# A nanobody against a pentapeptide repeat protein

The target was a pentapeptide repeat-containing protein from Chromatiales, possibly just one domain of it, and the binder was a nanobody. All structures and binding outcomes here were computed, and none was measured.

Target sequence: MPNEDQLIQFLYHGDFENFNKALEQMASRSIRGANLCGLDLRQLDAAGLDMRDCHLRRSDLRGLDLSTALLDGASIGGAKISGTLFPKNLGAEEINLSLVHGTRLRTIED

Starting nanobody: DVQLQASGGGSVQAGGSLRLSCVASQNIYSFIYMGWYRQVPGSQRERVALIAKGITSLAGSVEGRFTISRDNAKNSIYLQMNNLKPEDSAVYYCRAGRDGSYWGQGTQVTVSS

Predicted starting complex, target first:
Amino acid sequence: MPNEDQLIQFLYHGDFENFNKALEQMASRSIRGANLCGLDLRQLDAAGLDMRDCHLRRSDLRGLDLSTALLDGASIGGAKISGTLFPKNLGAEEINLSLVHGTRLRTIED
Amino acid sequence: DVQLQASGGGSVQAGGSLRLSCVASQNIYSFIYMGWYRQVPGSQRERVALIAKGITSLAGSVEGRFTISRDNAKNSIYLQMNNLKPEDSAVYYCRAGRDGSYWGQGTQVTVSS
């Protein structure tokens, strides 16, 4: 069974097929706190994925559906976000602040 | 420490329907992730249905036939399975929590032609 370190190594190598398969076998659907800076994440299956506290500086998120992901505390400074779908509980001002200044995202409370 | 109890499996002929239930040992108001998975012997688990942050998604192979829902008052998550096919035969598992860390025991679904 893959562990958390093996899971993240798939992402570092761009092996999304094995990443997505391994994720479905994990005890929780989470990469919380992962350092994903500079990575091309356009092939990520982010449905229901816990990405809280992830470091996404300069990552490529274009076209990615993040609408059901957990993004509290993540940072996206300088990320490419053309066509990225963000969760409804994350406001445009907060997204822009993180893009420009690298601040940690805060969701509108539930 | 949250327990999920899956039930509602059984044998049914092709074209039939079943409703799976997953009851949590505590209220589910704070749960963000709720899903159903299935596993055929010799294969890895596959996600069949998901509710995350109030949005549902279904695997392409079951879209239009299966529906996932929740009932907070009953601490329950359901999978309504219509127009069942032999290839839907599997052990079905529910998964839930804030990050999907809780798993139910499986319930067998067998669809005969």

Residues are numbered sequentially along each chain, not by an antibody scheme.

The starting design sat mainly against target loops. In CDR1, Ile32 lay against the target's Leu70, and Tyr33 against its Arg29 and Gly48. In CDR2, Leu50 met target Ala47, while Ala52, Lys53 and Ile55 gathered around target Thr68. CDR3 hydrogen-bonded to the target backbone at Met26, Ala27 and Arg29. From the framework, Tyr37 hydrogen-bonded to target Glu24, and Arg47 formed salt bridges with target Glu24 and Asp45.

Each variant was built on the current lead, initially this design, and compared with it. Mutations were kept only after a predicted gain.

## Variant 1: positions 32 and 101

Tryptophan was put in place of Ile32, which rested on target Leu70, and isoleucine in place of CDR3's Ser101, which grazed target Ala27 and Ser28. The result was a predicted loss. The variant could not be placed reliably on the target, leaving no contacts to explain why.

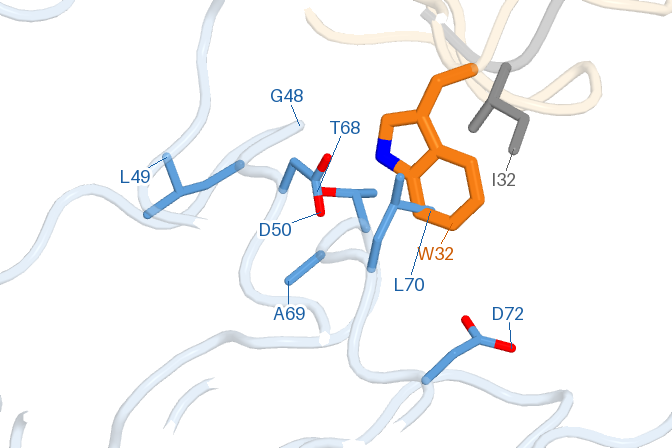
Tryptophan in place of Ile32, overlaid on the earlier pose near target Asp50 and Leu70, with the old side chain gray, the new one orange and target residues blue. Each close-up shows one of several predicted models, with close polar atoms joined by dashes; the description keeps to bonds found in a majority of the models.

## Variant 2: positions 32 and 55

Tryptophan in place of Ile32, the neighbor of target Leu70, was combined with glycine in place of Ile55, which leaned on target Thr68. A large predicted gain made this the current lead.

The pose shifted. Trp32 spanned the target's Asp50, Arg52 and Leu70, while Gly55 and Gly54 formed backbone-to-backbone hydrogen bonds with target Ser67 and Lys88, respectively. Framework contacts from Tyr37 and Gln44 were lost. The broad ring probably covered more surface while glycine let CDR2 approach closely, though their contributions were not separated.

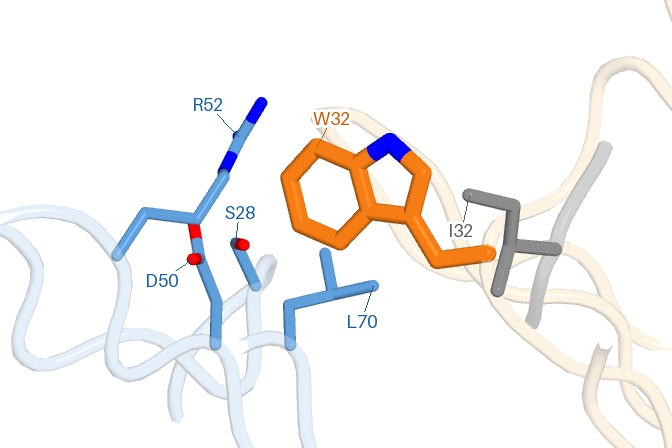
Tryptophan in place of Ile32, with target Asp50, Arg52 and Leu70.

## Variant 3: positions 50 and 54

Asparagine went in place of Leu50, which touched target Ala47, and arginine in place of Gly54, the backbone partner of target Lys88. A large predicted loss followed, with no dependable pose. Either removing a nonpolar contact or crowding the backbone bond could have been responsible.

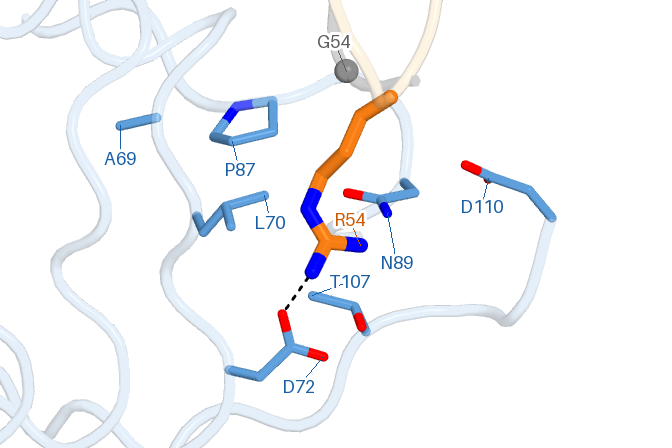
Arginine in place of Gly54, near target Pro87, Asn89 and Asp110.

## Variant 4: position 32

The sole mutation was tyrosine in place of Trp32, which covered target Asp50, Arg52 and Leu70. It brought a predicted loss. Tyr32 kept the latter two contacts but missed Asp50, and the binder's Ser101 lost its hydrogen bonds to target Ala27. A single ring seemed too small to span this patch.

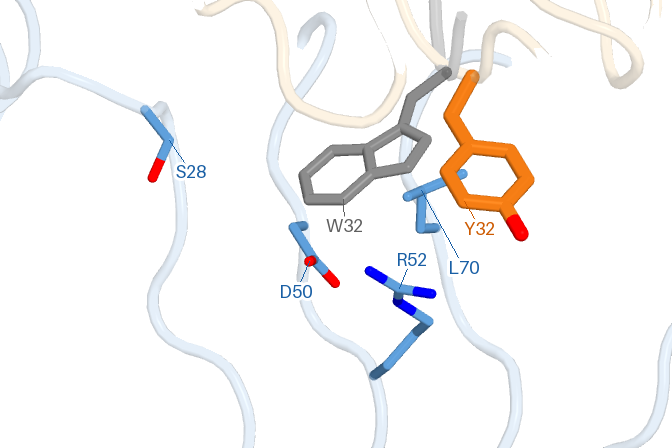
Tyrosine in place of Trp32, with target Asp50, Arg52 and Leu70.

## Variant 5: positions 52 and 57

This variant had leucine in place of Ala52, which sat against target Thr68, and arginine in place of Ser57, which skimmed target Ala47, Asp65 and Thr68. The predicted loss was large, and the binding geometry uncertain. Both mutations added bulk where CDR2 may have had little room.

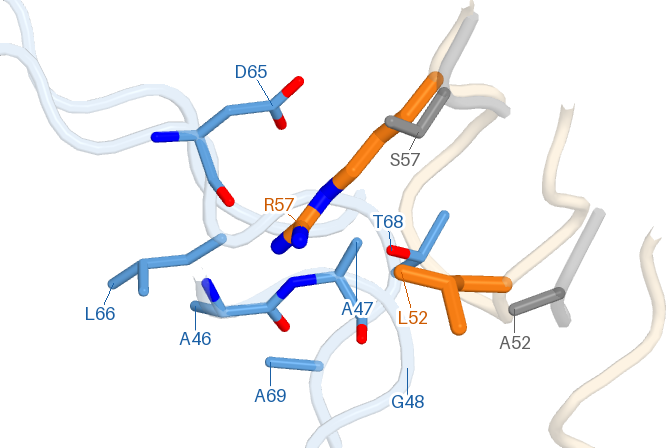
Arginine in place of Ser57 and leucine in place of Ala52, overlaid on the earlier pose near target Asp65 and Thr68.

## Variant 6: positions 33 and 100

Lysine was tried in place of Tyr33, which lay across target Arg29 and Gly48, with tyrosine in place of CDR3's Gly100, which brushed target Ala27. Together they gave a large predicted loss and no trustworthy placement. Trading a ring for a positive charge beside the target's arginine was one plausible cause.

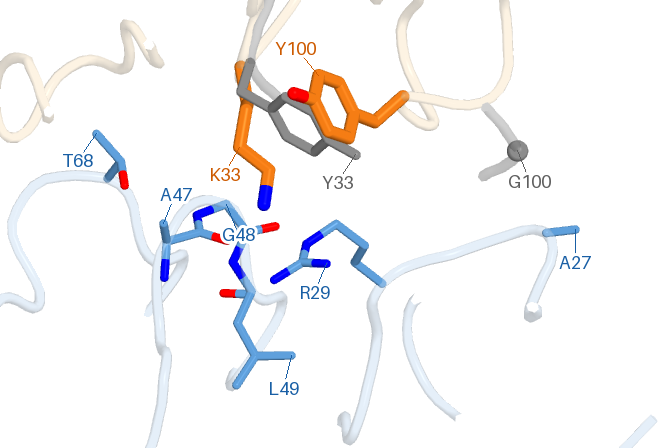
Lysine in place of Tyr33 and tyrosine in place of Gly100, overlaid on the earlier pose near target Ala27, Arg29 and Gly48.

## Variant 7: position 99

Glutamate was introduced in place of Asp99, a CDR3 residue that by now only grazed target Ala27 and Ser28. The variant showed a predicted gain and became the current lead. Glu99 carried the same charge on a longer side chain and merely brushed target Ser28, so the contacts did not explain the gain.

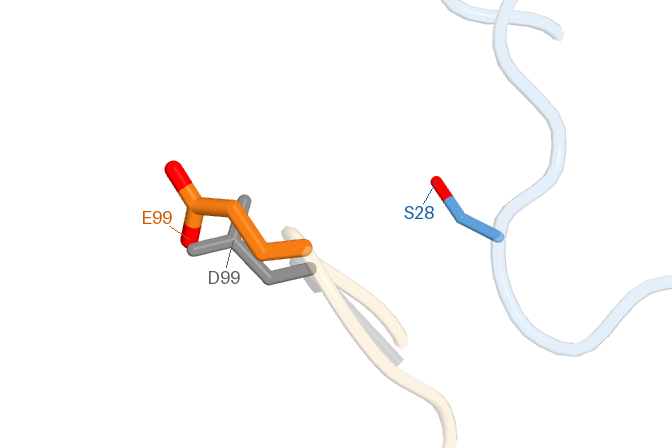
Glutamate in place of Asp99, beside target Ser28.

## Variant 8: positions 32 and 101

Glycine in place of Trp32 removed the ring over target Asp50, Arg52 and Leu70, and asparagine went in place of Ser101, which hydrogen-bonded to the backbone of target Ala27. The outcome was a large predicted loss. Gly32 held no lasting contact, and Asn101 simply rested against Ala27. Given variant 4, the missing ring was the likelier cause.

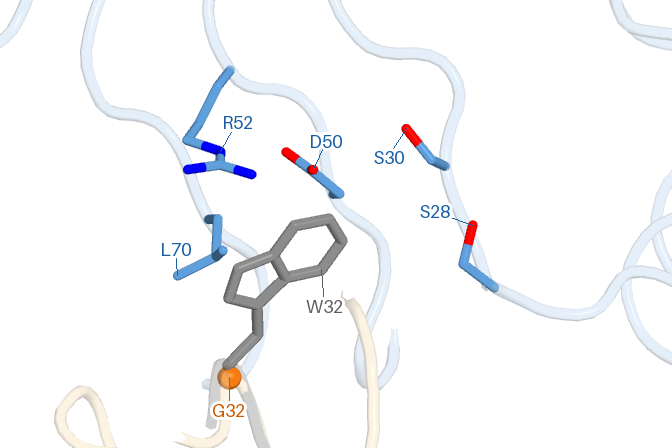
Glycine in place of Trp32, with target Asp50, Arg52 and Leu70.

## Variant 9: positions 33 and 55

Valine stood in place of Tyr33, the partner of target Arg29 and Gly48, and glutamate in place of Gly55, whose backbone bonded to target Ser67. This pair produced a large predicted loss without settling into a credible pose. CDR1 may have lost useful surface just as CDR2 lost its close approach.

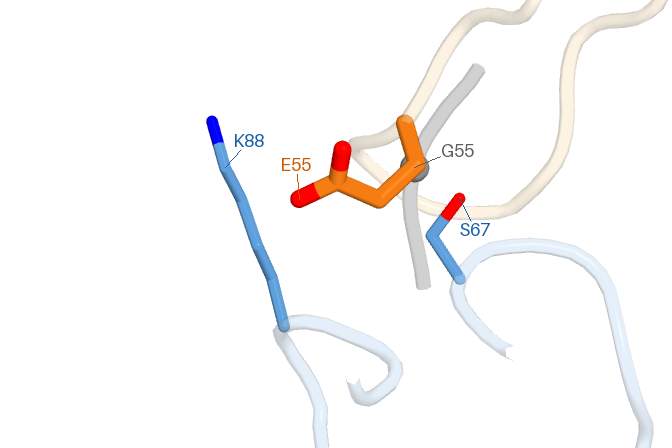
Glutamate in place of Gly55, near target Ser67 and Lys88.

## Variant 10: positions 29 and 55

Asparagine was placed instead of CDR1's Tyr29, which lightly touched target Glu109 and Asp110, alongside arginine in place of Gly55, the partner of target Ser67. Again the predicted loss was large.

Asn29 made no persistent contact. In a shifted pose, Arg55 met target Ala47 and formed a salt bridge with target Asp65, and the framework contacts of Tyr37 and Gln44 returned. However, the backbone bonds from binder positions 54 to 56 disappeared, and the new contacts apparently could not compensate.

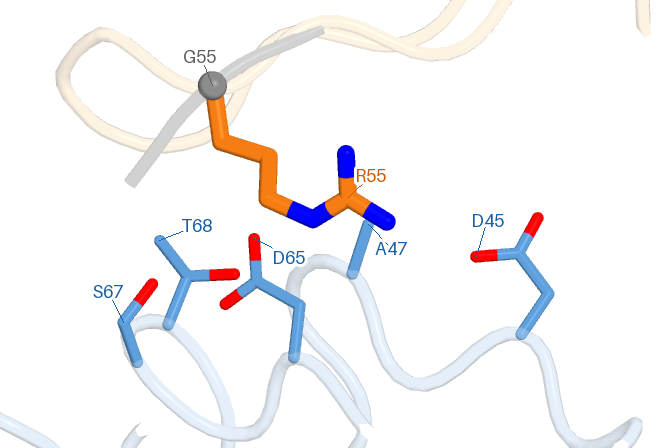
Arginine in place of Gly55, with the old binder overlaid on the new pose near target Ala47, Asp65 and Ser67.

## Variant 11: positions 33 and 100

Leucine in place of Tyr33, which covered target Arg29 and Gly48, accompanied alanine in place of Gly100, at the edge of target Ala27. A predicted loss resulted. Leu33 retained Gly48 but not Arg29, and Ala100 had no stable partner. A flat ring may suit the target's arginine better than a branched chain.

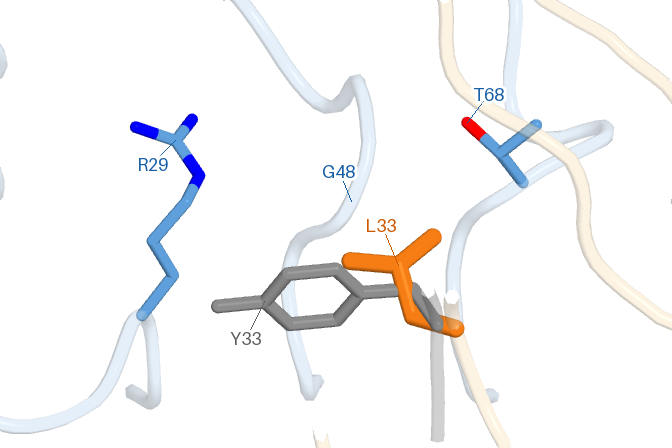
Leucine in place of Tyr33, with target Arg29 and Gly48.

## Variant 12: positions 32 and 50

Phenylalanine went in place of Trp32, over target Asp50, Arg52 and Leu70, and valine in place of Leu50, against target Ala47. This was a predicted loss. Val50 touched target Ala47 and Thr68, and the binder's Ser57 gained a hydrogen bond to target Asp65. Phe32, like tyrosine earlier, missed Asp50, again suggesting that ring size mattered.

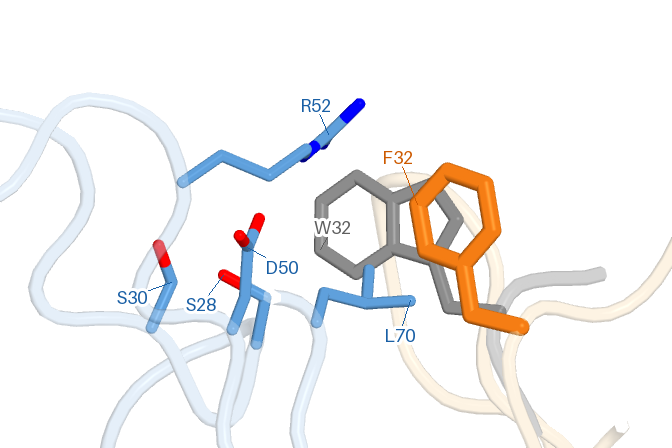
Phenylalanine in place of Trp32, with target Asp50, Arg52 and Leu70.

## Variant 13: positions 33 and 100

Valine in place of Tyr33, which met target Arg29 and Gly48, was paired with alanine in place of Gly100, which skimmed target Ala27. The combination led to a predicted loss. Val33 scarcely reached Gly48, and Ala100 held no contact. Reduced coverage was a likely reason, although the alanine, shared with variant 11, could also have contributed.

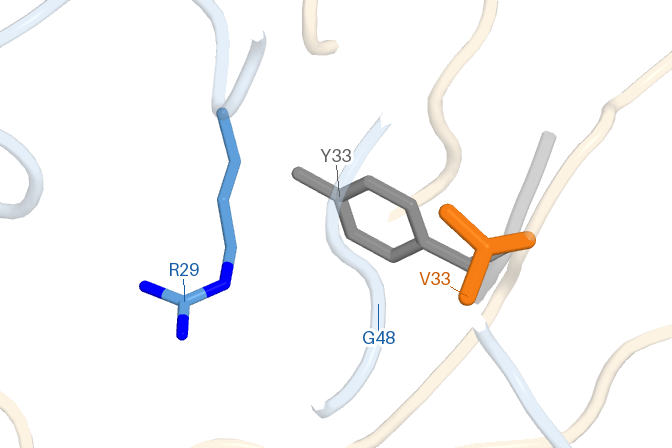
Valine in place of Tyr33, with target Arg29 and Gly48.

## Variant 14: positions 50 and 55

This variant carried phenylalanine in place of Leu50, beside target Ala47, and asparagine in place of Gly55, bonded to target Ser67. It suffered a large predicted loss.

Phe50 spread over target Arg29, Ala47 and Gly48, and Asn55 hydrogen-bonded to the backbone of target Ser67 and Lys88. Yet the binder's Gly54 lost its own bond to Lys88. The richer contacts did not account for the outcome, though added bulk may have disturbed the seating of CDR2.

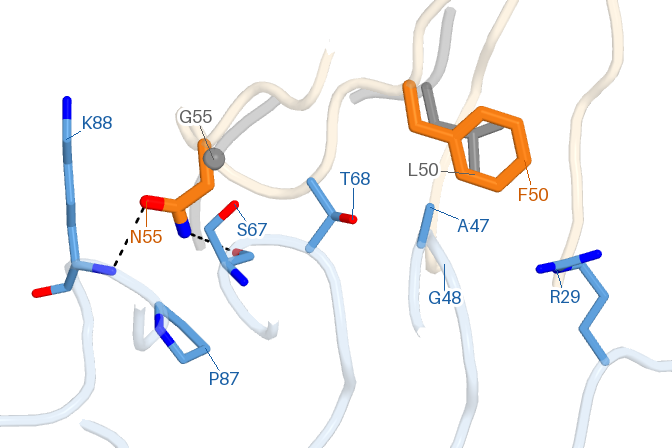
Asparagine in place of Gly55 and phenylalanine in place of Leu50, with target Ala47, Ser67 and Lys88.

## Variant 15: positions 50 and 98

Glycine was put in place of Leu50, the contact for target Ala47, and glutamine in place of CDR3's Arg98, which grazed target Ser28. A large loss was predicted. Gly50 only brushed target Thr68, Gln98 had no regular partner, and the binder's Tyr33 left target Arg29. New contacts elsewhere in CDR1 apparently did not offset the gap left by leucine.

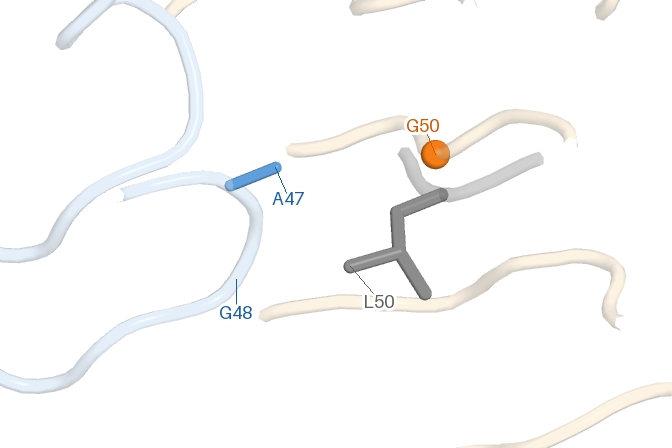
Glycine in place of Leu50, near target Ala47 and Gly48.

## Variant 16: positions 52 and 99

Leucine in place of Ala52, against target Thr68, came with glutamine in place of Glu99, at the margin of target Ser28. The pair caused a large predicted loss and left the pose unresolved. Crowding at Thr68 would fit variant 5, but removal of the negative charge could also have mattered.

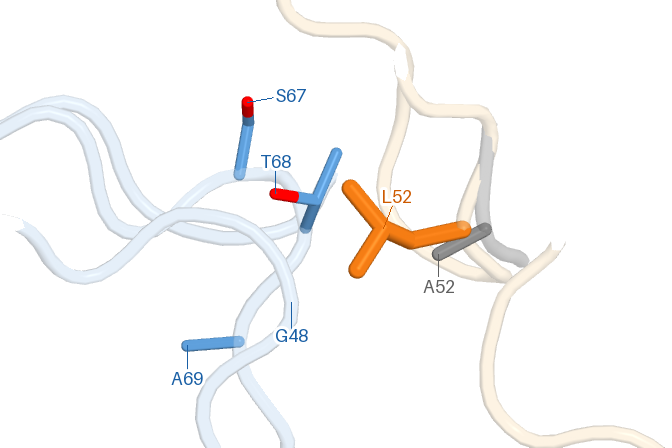
Leucine in place of Ala52, overlaid on the earlier pose near target Ser67 and Thr68.

## Variant 17: positions 53 and 101

Arginine went in place of Lys53, which lightly touched target Lys88 and Asn89, and isoleucine in place of Ser101, which hydrogen-bonded to the backbone of target Ala27. With a predicted gain, this became the current lead.

Arg53 remained peripheral. Ile101 and the binder's Trp32 both settled against target Ser28, and its Arg95 no longer lay close to the like-charged target Arg29. Closer packing and less repulsion may have helped, but neither mutation was tested alone. Ile101 and Trp32 had also been paired in variant 1, suggesting that their effect depended on the rest of the design.

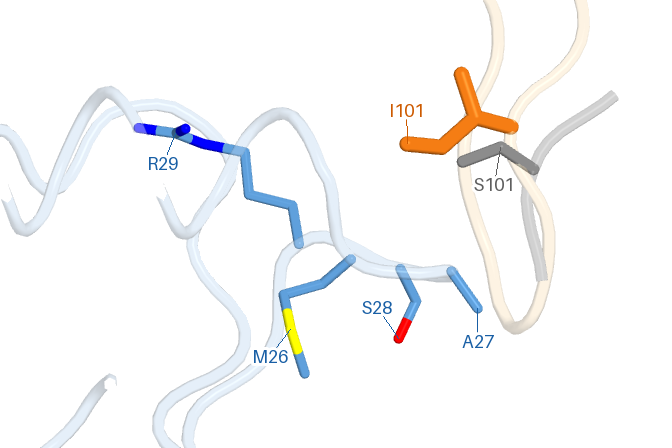
Isoleucine in place of Ser101, with target Ala27, Ser28 and Arg29.

## Variant 18: positions 52 and 99

Valine was used both in place of Ala52, on target Thr68, and in place of Glu99, which skimmed target Ala27 and Ser28. The result was a large predicted loss, with no reliable pose. As in variant 16, extra bulk at position 52 could not be separated from lost charge at position 99.

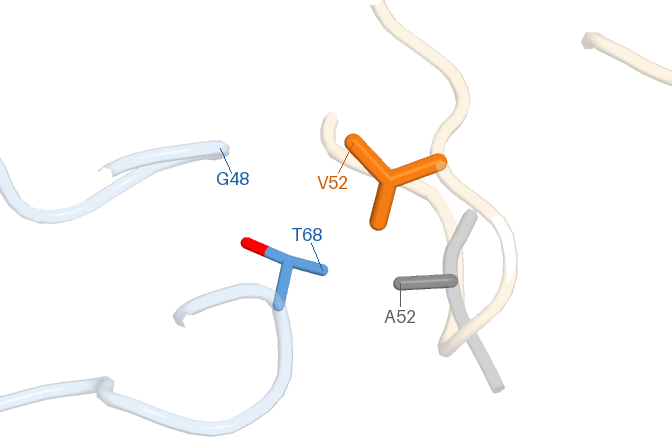
Valine in place of Ala52, near target Gly48 and Thr68.

## The resulting design

The best design was variant 17: DVQLQASGGGSVQAGGSLRLSCVASQNIYSFWYMGWYRQVPGSQRERVALIARGGTSLAGSVEGRFTISRDNAKNSIYLQMNNLKPEDSAVYYCRAGREGIYWGQGTQVTVSS

It carried Trp32, Arg53, Gly55, Glu99 and Ile101, and showed a large predicted gain over the start, with a confidently modelled interface.

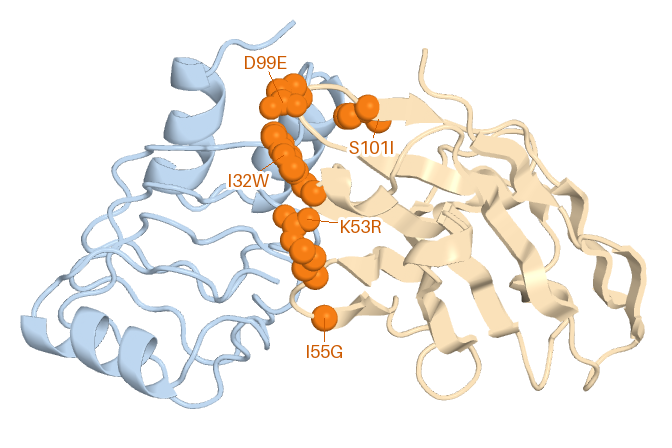
The whole complex, with the target pale blue, the binder pale orange and side chains that differ from the start as orange spheres.

## What this target wants from a binder

The predictions favored broad aromatic side chains in CDR1. Trp32 covered target Ser28, Asp50, Arg52 and Leu70, and outperformed tyrosine in a direct comparison. Tyr33 covered target Arg29 and Gly48, and every variant replacing it showed a predicted loss, though always with a second mutation.

In CDR2 they favored a close fit: a medium-sized nonpolar Leu50 against target Ala47, a small Ala52 against target Thr68, and Gly54, Gly55 and Thr56 making backbone hydrogen bonds to target Lys88 and Ser67. Around this core, the binder's Arg47 and Arg95 formed salt bridges with target Asp45 and Glu24, respectively, and Ile101 rested on target Ser28. Glutamate was preferred to aspartate at binder position 99, for reasons the contacts did not reveal.

The predictions argued against shrinking the rings at binder positions 32 and 33, or adding bulk at 52, 54 and 55, although most of that evidence came from paired mutations. Extra contacts, even a salt bridge, brought no predicted gain in variants that gave up the backbone bonds of CDR2.